# Reshaping a minibinder against a Brassicaceae MATH domain-containing protein

The surface this binder covers has three parts: a helix displaying aromatic, aliphatic and polar side chains, the loop that follows it, and a second helix offering a lysine and a methionine. It belongs to a MATH domain-containing protein from Brassicaceae, and the sequence here may be just one domain. The binder is a three-helix protein of 75 residues.

Target sequence: MNKSSLLQTSILYSQVGSVTRLFTKHPDIAVNVRPKNQLAKTTYMNLLLGLIKTLDKPLISITDTELSNAHSELIELTDVAGFKLDWLKTKLDEMSLERKKANADGSRVRELEDQIQNLKAELDEEKVKSASYAAKVLSLEKTV

Starting binder: MSLEEKKRIAKRADKRIIEALFEYVENPENRREALERLIEAAKELAEYGEYIDPELDEELEELLEELEEELEELE

Here is the predicted structure of the unmutated complex.
Amino acid sequence: MNKSSLLQTSILYSQVGSVTRLFTKHPDIAVNVRPKNQLAKTTYMNLLLGLIKTLDKPLISITDTELSNAHSELIELTDVAGFKLDWLKTKLDEMSLERKKANADGSRVRELEDQIQNLKAELDEEKVKSASYAAKVLSLEKTV
Amino acid sequence: MSLEEKKRIAKRADKRIIEALFEYVENPENRREALERLIEAAKELAEYGEYIDPELDEELEELLEELEEELEELE
């Protein structure tokens, strides 16, 4: 069985300064973390740092799957592990609302594109009817 | 020392930083010791993380100066 031994630890490189200052200046974020095992604490910290890194990305760069995973991860960090992350929840909620607005705009574009195709099909049908009528008129004129 | 071994040491330093941060948070009475461990781990990351991300070296140097100042003020 293969295990990934390259999990999560590399994420800290890009965030070490900001996370260190965050915890030393605002220890209340982590003071009530429930797991006492140091390995569990490290695992949850890596989860937190990964979440912060994901939510620092431009929204256009974040997939729907990443946003869905971010909601689940935030719930685990706050409700299970005991981190106090109100500021991160606010950020995630705002990003999710913006994504919902963007998806609604995309659905409207597709709806309008469908309407255009239907109108094009109707126009083509009328062109065929017009040509058929013209041919019928010519045919009738040949009776003489 | 191989690049793979240097990366392994840097990843271990990340883990030690996390452990020191929780010590700092959970045990206010031991903050001097937690800061010392944090500084040691950050120095290790600065030494070996440089081979992975050069921008990290500048960031860690500033962080280390801040932590050393805080440590000296704990008496």
């Amino acid at each position: 069985m293969n295990k990934s031994s390259l999990l999560q630890t590399s994420i800290l490189y890009s965030q070490v300064g900001s996370v260190t200052r965050l915890f030393t200046k605002h220890p209340d974020i982590a003071v009530n973390v429930r797991p006492k095992n140091q390995l569990a604490k490290t695992t949850y910290m890596n989860l937190l740092l990964g979440l912060i890194k994901t939510l620092d990305k431009p929204l256009i760069s974040i997939t729907d799957t990443e946003l869905s995973n971010a909601h689940s991860e935030l719930i685990e960090l706050t409700d299970v592990a005991g981190f106090k992350l109100d500021w991160l929840k606010t950020k995630l909620d705002e990003m999710s609302l913006e994504r919902k607005k963007a998806n609604a705009d995309g659905s409207r574009v597709r709806e309008l594109e469908d309407q255009i195709q239907n109108l094009k099909a109707e126009l083509d049908e009328e062109k065929v009817k017009s040509a058929s009528y013209a041919a019928k008129v010519l045919s009738l004129e040949k009776t003489v | 020392m191989s690049l793979e071994e240097k990366k392994r040491i840097a990843k271990r330093a990340d883990k030690r930083i996390i452990e020191a941060l929780f010590e700092y948070v959970e045990n206010p009475e031991n903050r001097r010791e937690a800061l010392e461990r944090l500084i040691e781990a950050a120095k290790e990351l600065a030494e070996y993380g440089e081979y992975i991300d050069p921008e990290l070296d500048e960031e860690l140097e500033e962080l280390l100066e801040e932590l050393e100042e805080e440590l000296e003020e704990l008496e």

Every structure and change in binding described here is computed, not measured. Each variant is made from the best binder so far, called the working design, and all mutations are in the binder.

## p.Glu19Leu + p.Phe22Leu

On the binder's first helix, Glu19 grazes target Gln38, while Phe22 rests against target Val33, Lys41 and Met45. Changing both to leucine is predicted to be very harmful.

Leu19 meets target Gln38, but Leu22 misses Val33 and the binder shifts. Leucine may be too small to stand in for the ring, though either mutation could contribute.

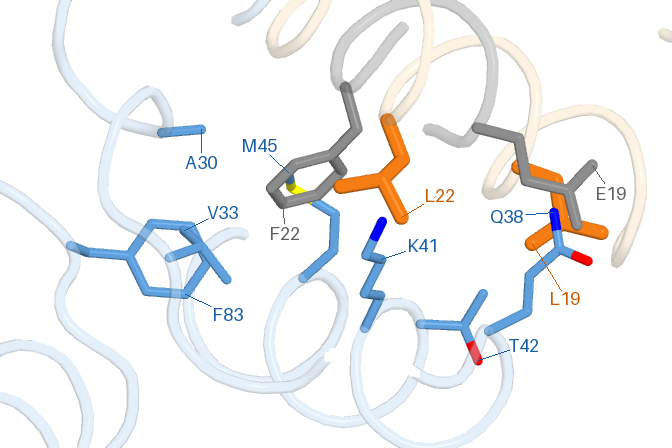
Close-up of p.Glu19Leu + p.Phe22Leu, with old side chains gray, new ones orange, and target residues including Val33, Gln38 and Met45 blue. Only one of the repeated predictions is pictured each time, with dashes for its possible hydrogen bonds; the description keeps to bonds found in a majority of the models.

## p.Lys11His + p.Tyr24Ile

Binder Lys11 makes a backbone hydrogen bond to target Tyr13, and Tyr24, further along the first helix, touches target Thr24. This pair is predicted to be harmful.

His11 trades the bond for contact with target Thr9, and Ile24 only skims the surface. Either loss could explain the result.

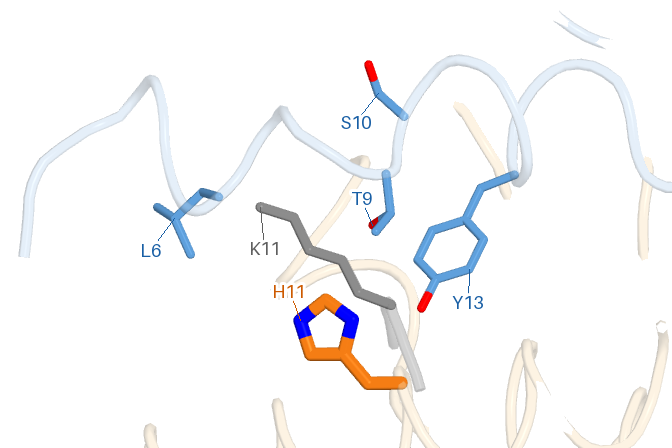
The p.Lys11His site with target Thr9 and Tyr13.

## p.Ala10Ser + p.Val25Ser

Binder Ala10 hardly reaches target Tyr13. Val25, near the end of the first helix, lies against target Phe23 and loop residues Pro27, Ala30 and Val31. The two serines are predicted to be helpful, and both enter the working design.

Ser10 stays peripheral, but Ser25 hydrogen-bonds to the target backbone at Pro27, Ile29, Ala30 and Val31. It is the likelier source of the gain, since a small hydroxyl can satisfy loop backbone groups that valine merely covers.

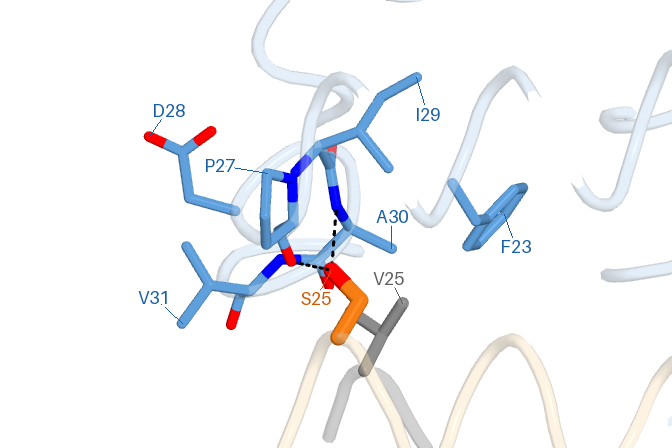
The p.Val25Ser site with target Phe23 and the loop from Pro27 to Val31.

## p.Phe22Lys + p.Ser25Val

Binder Phe22 now sits among target Ala30, Val33, Lys41, Met45 and Phe83, while Ser25 bonds to the loop. Introducing lysine and restoring valine is predicted to be severely harmful.

No reliable bound arrangement emerges. Plausibly, placing a charge in a greasy patch while removing the hydroxyl undoes two neighbouring anchors.

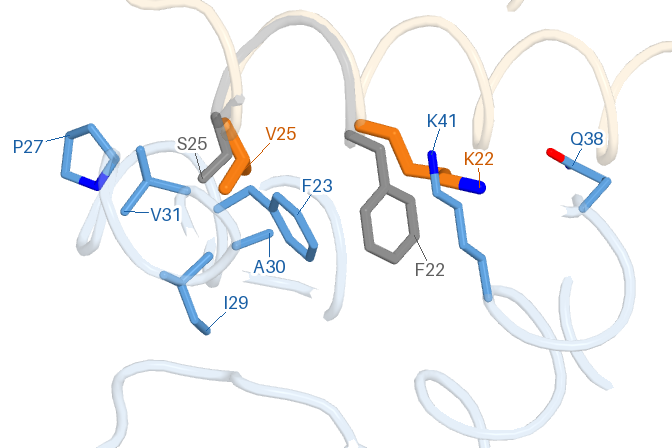
The p.Phe22Lys + p.Ser25Val variant laid onto the working design's pose, with target Phe23, Ala30 and Lys41.

## p.Leu3Tyr + p.Ile18Val

In the first helix, Leu3 has no lasting target contact, whereas Ile18 touches target Leu12 and Thr42. The variant is predicted to be harmless, with no real gain, and is not kept.

Tyr3 remains off the interface, and Val18 finds target Ile11 and Met45. One set of hydrophobic contacts seems to substitute for another.

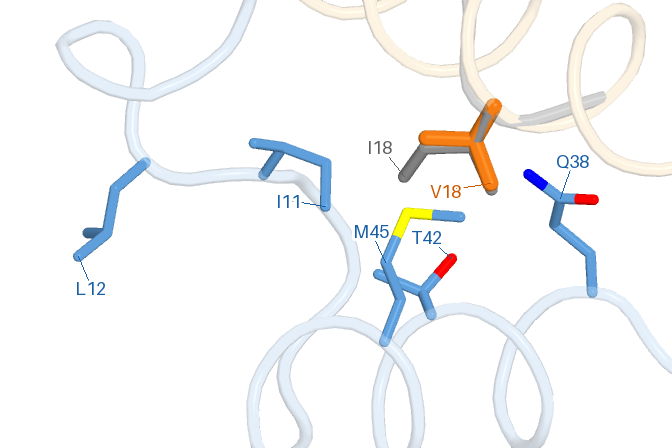
The p.Ile18Val site with target Ile11, Leu12, Thr42 and Met45.

## p.Asp14Ala + p.Leu63Val + p.Glu66Ile

Binder Asp14 lies against target Leu12 and Tyr13. On the third helix, Leu63 covers target Val16, Gly17 and Thr20, and Glu66 forms a salt bridge with target Arg21. Together the mutations are predicted to be helpful, and all three are carried forward.

Ala14 keeps target Leu12, Val63 keeps Thr20, and Ile66 leans on Arg21 and Thr24. Removing a carboxylate from nonpolar surroundings may help, as may covering arginine's hydrocarbon stem, but their shares cannot be separated.

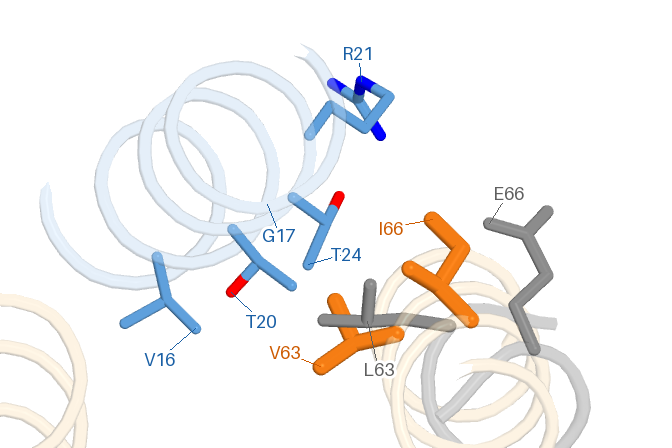
The p.Leu63Val + p.Glu66Ile sites with target Val16, Thr20, Arg21 and Thr24.

## p.Ala14Ser + p.Leu21Gln + p.Glu26Leu

Along the first helix, Ala14 touches target Leu12, Leu21 nestles against target Val19, Thr20 and Phe23, and Glu26 pairs with target Lys41. This combination is predicted to be very harmful.

The binder cannot be placed with confidence. Making two hydrophobic contacts polar while deleting a salt bridge probably costs too much.

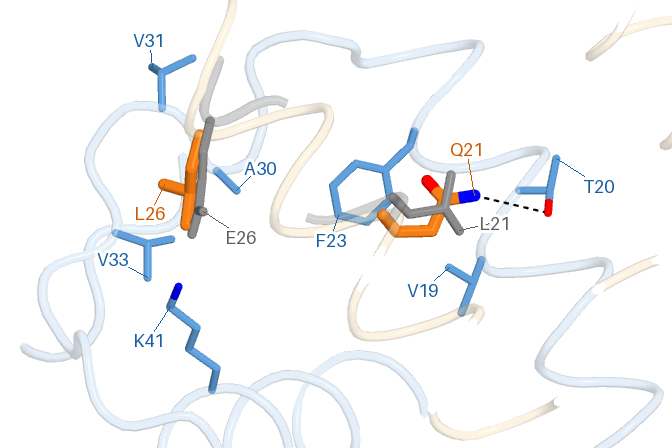
The p.Leu21Gln + p.Glu26Leu sites with target Val19, Phe23 and Lys41.

## p.Ala14Ile + p.Phe22Glu

Binder Ala14 meets target Leu12, and Phe22 contacts target Phe23, Ala30, Lys41, Met45 and Phe83. Replacing them is predicted to be strongly harmful.

The binder moves, bringing Ile14 to target Tyr13 and Glu22 to target Ser4, Leu7 and Gln8, with a hydrogen bond to the last. The ring's former site likely suits a carboxylate poorly, and extra bulk at position 14 may also matter.

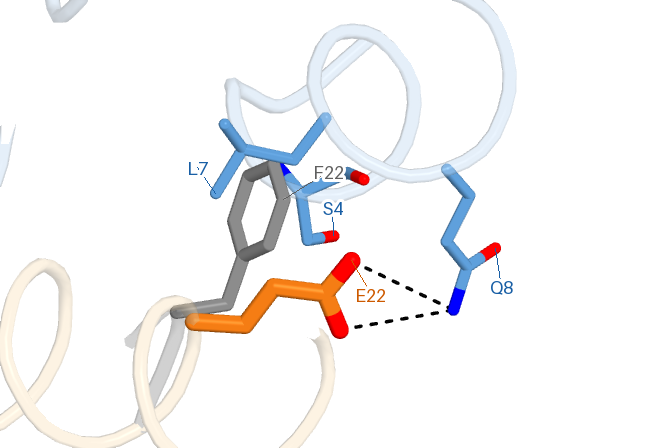
The p.Phe22Glu site with target Ser4, Leu7 and Gln8, the old binder laid onto the new pose.

## p.Leu38Ala + p.Ile52Val

Both positions lie on the binder's second helix, where Leu38 makes no persistent target contact and Ile52 touches target Tyr13. Trimming them is predicted to be helpful, so this becomes the working design.

Neither new residue holds a target contact, although binder Ile66 gains one with target Thr20. The contacts do not really explain the improvement.

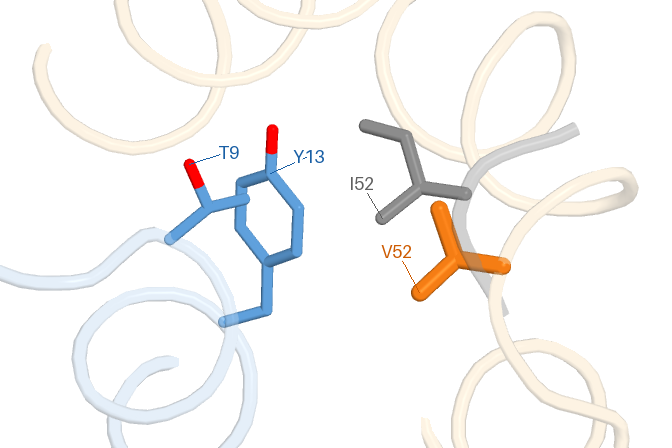
The p.Ile52Val site with target Thr9 and Tyr13.

## p.Ile17Arg + p.Leu21His

Binder Ile17 rests on target Val16, and Leu21, one turn along, on target Val19, Thr20 and Phe23. The substitutions are predicted to be highly harmful.

No dependable pose results. This largely nonpolar stretch probably offers arginine and histidine little in return for shedding their water.

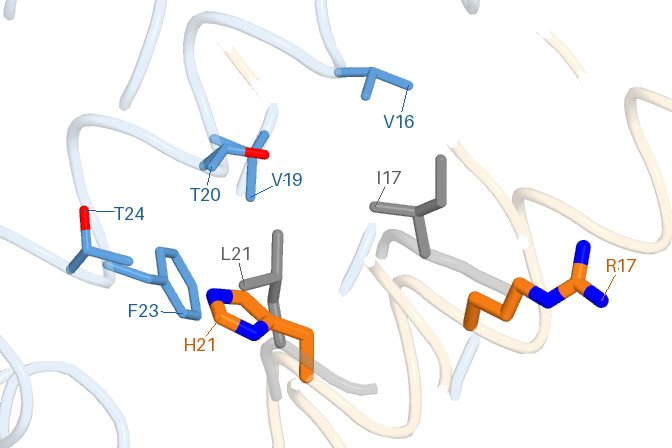
The p.Ile17Arg + p.Leu21His variant laid onto the working design's pose, with target Val16, Val19 and Phe23.

## p.Phe22Lys + p.Glu62Lys

Binder Phe22 occupies the patch around target Phe23, Met45 and Phe83, while Glu62 on the third helix pairs with target Arg21. Lysine at both positions is predicted to be harmful.

Lys22 retains only target Met45, and Lys62 has no stable partner. Lost packing and the lost salt bridge may both count.

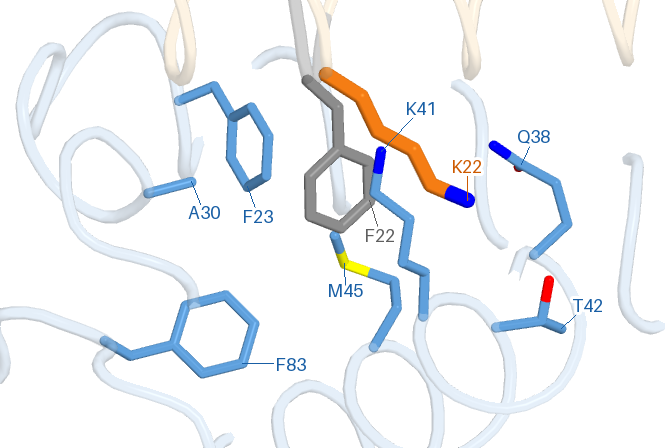
The p.Phe22Lys site with target Phe23, Met45 and Phe83.

## p.Ser25Leu + p.Glu70Pro

Binder Ser25 bonds to the backbone of target Pro27, Ile29 and Ala30, and Glu70 touches target Thr24. The variant is predicted to be very harmful.

Leu25 still contacts the loop but loses the hydrogen bonds, and Pro70 lets go of the target. Proline may also disturb the third helix, so there are two plausible causes.

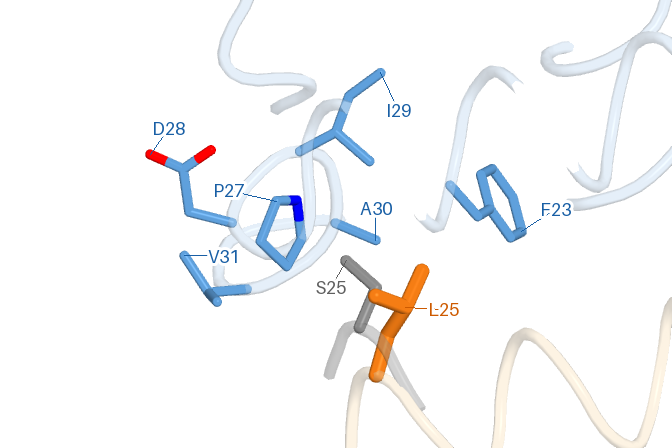
The p.Ser25Leu site with target Pro27, Ile29 and Ala30.

## p.Lys11His + p.Phe22Ala

Binder Lys11 now just brushes target Leu12, while Phe22 reaches from target Phe23 to Met45. These mutations are predicted to be harmful.

His11 gains target Thr9 and a backbone hydrogen bond to Tyr13, but Ala22 scarcely reaches target Phe23. The vacated ring site is the likelier problem, though histidine cannot be cleared.

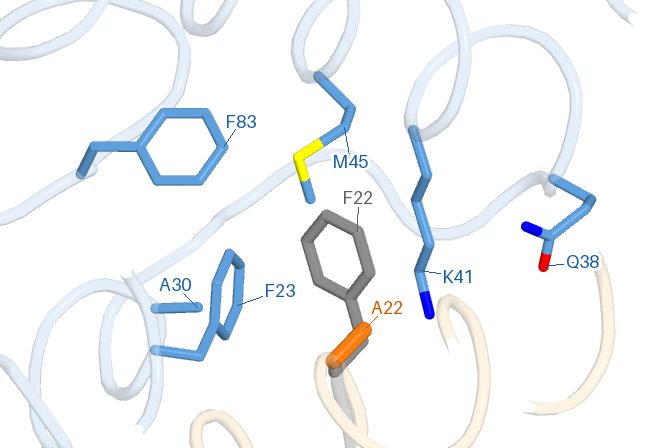
The p.Phe22Ala site with target Phe23, Ala30, Met45 and Phe83.

## p.Tyr24Trp + p.Glu26Arg + p.Leu67Trp

Binder Tyr24 touches target Pro27, Glu26 contacts target Ala30 and pairs with Lys41, and Leu67 meets target Thr20. Enlarging all three is predicted to be severely harmful.

The tryptophans keep those partners, but binder Ile66 and Glu70 lose target Thr24. Arg26 bonds to the backbone of target Val33, yet sits near target Lys36 and Lys41. Charge repulsion is a likely cost, perhaps alongside crowding.

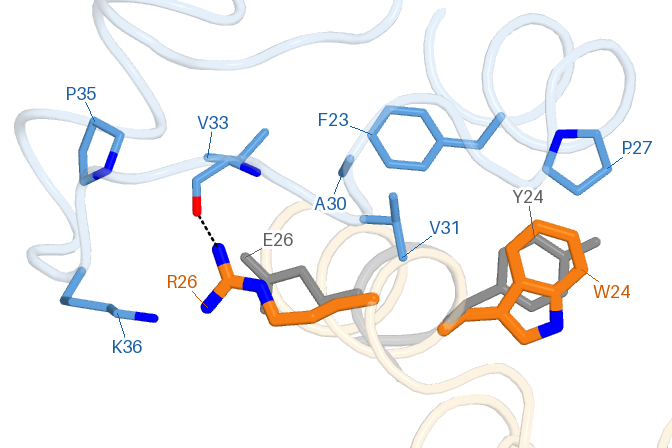
The p.Tyr24Trp + p.Glu26Arg sites with target Phe23, Pro27, Val33 and Lys36.

## p.Lys11Arg + p.Glu70Arg

Binder Lys11 lightly touches target Leu12, and Glu70 rests on target Thr24. The two arginines are predicted to be harmless, leaving the working design as it is.

Arg11 grazes target Thr9 and Leu12, and Arg70 keeps target Thr24. Both positions seem peripheral enough to accommodate a long, charged side chain.

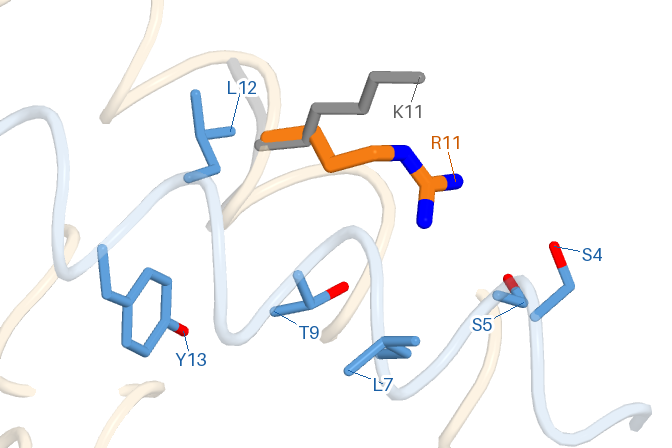
The p.Lys11Arg site with target Thr9, Leu12 and Tyr13.

## p.Phe22Met + p.Glu59Tyr + p.Leu67Glu

Binder Phe22 sits in its patch by target Met45. On the third helix, Glu59 touches target Gly17 and pairs with Arg21, while Leu67 contacts target Thr20. This set is predicted to be very harmful.

The binder shifts. Met22 misses target Met45 and Phe83, Tyr59 lies against target Arg21 and Thr24 without a salt bridge, and Glu67 disengages. Losses on both helices probably add up.

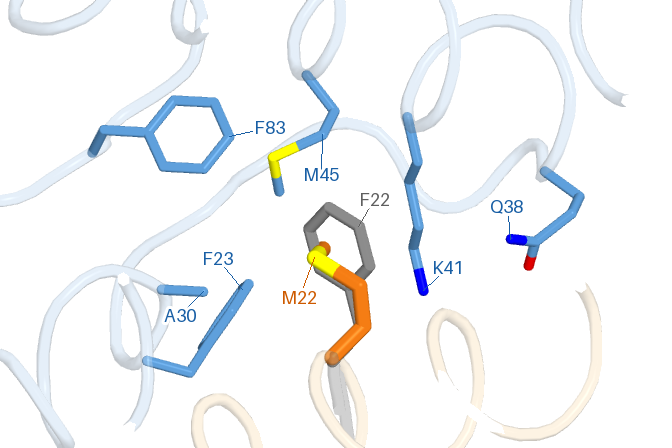
The p.Phe22Met site with target Phe23, Lys41, Met45 and Phe83.

## What this target wants from a binder

The best design carries p.Ala10Ser + p.Asp14Ala + p.Val25Ser + p.Leu38Ala + p.Ile52Val + p.Leu63Val + p.Glu66Ile. It is predicted to be far better than the starting binder, with a confidently modelled interface.

Final binder: MSLEEKKRISKRAAKRIIEALFEYSENPENRREALERAIEAAKELAEYGEYVDPELDEELEEVLEILEEELEELE

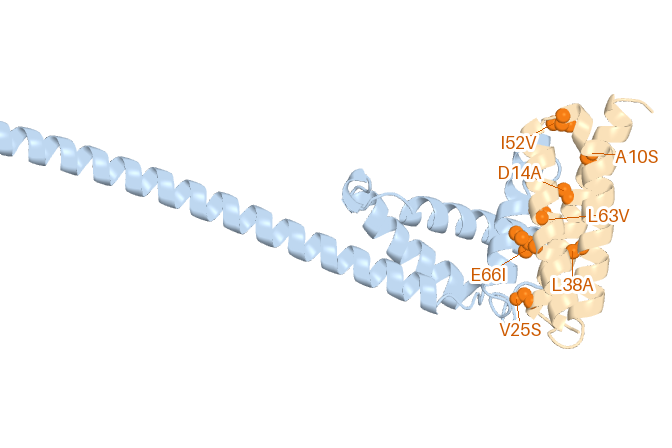
The final complex, with the target pale blue, the binder pale orange and side chains that differ from the start as orange spheres.

The predictions favor a hydrophobic stripe on the binder's first helix: Ala14 against target Leu12, Ile17 against Val16, isoleucine or valine at 18 against Met45, and Leu21 against Val19 and Phe23. Binder Phe22 fills the patch by target Met45 and Phe83. Every variant replacing it fares worse, although each carries other mutations too.

Polar groups are favored where they have partners: binder Ser25 at the target's loop backbone, Glu26 opposite target Lys41, and Glu59 and Glu62 beside target Arg21. On the third helix, aliphatic Val63, Ile66 and Leu67 cover the area around target Thr20.

The predictions argue against polar or charged replacements in the stripe, a hydrophobic residue at binder position 25, and positive charge facing the target's Lys41 or Arg21. Binder positions 3, 11 and 70 appear more forgiving, though histidine at 11 and proline at 70 occur only in variants predicted to be harmful.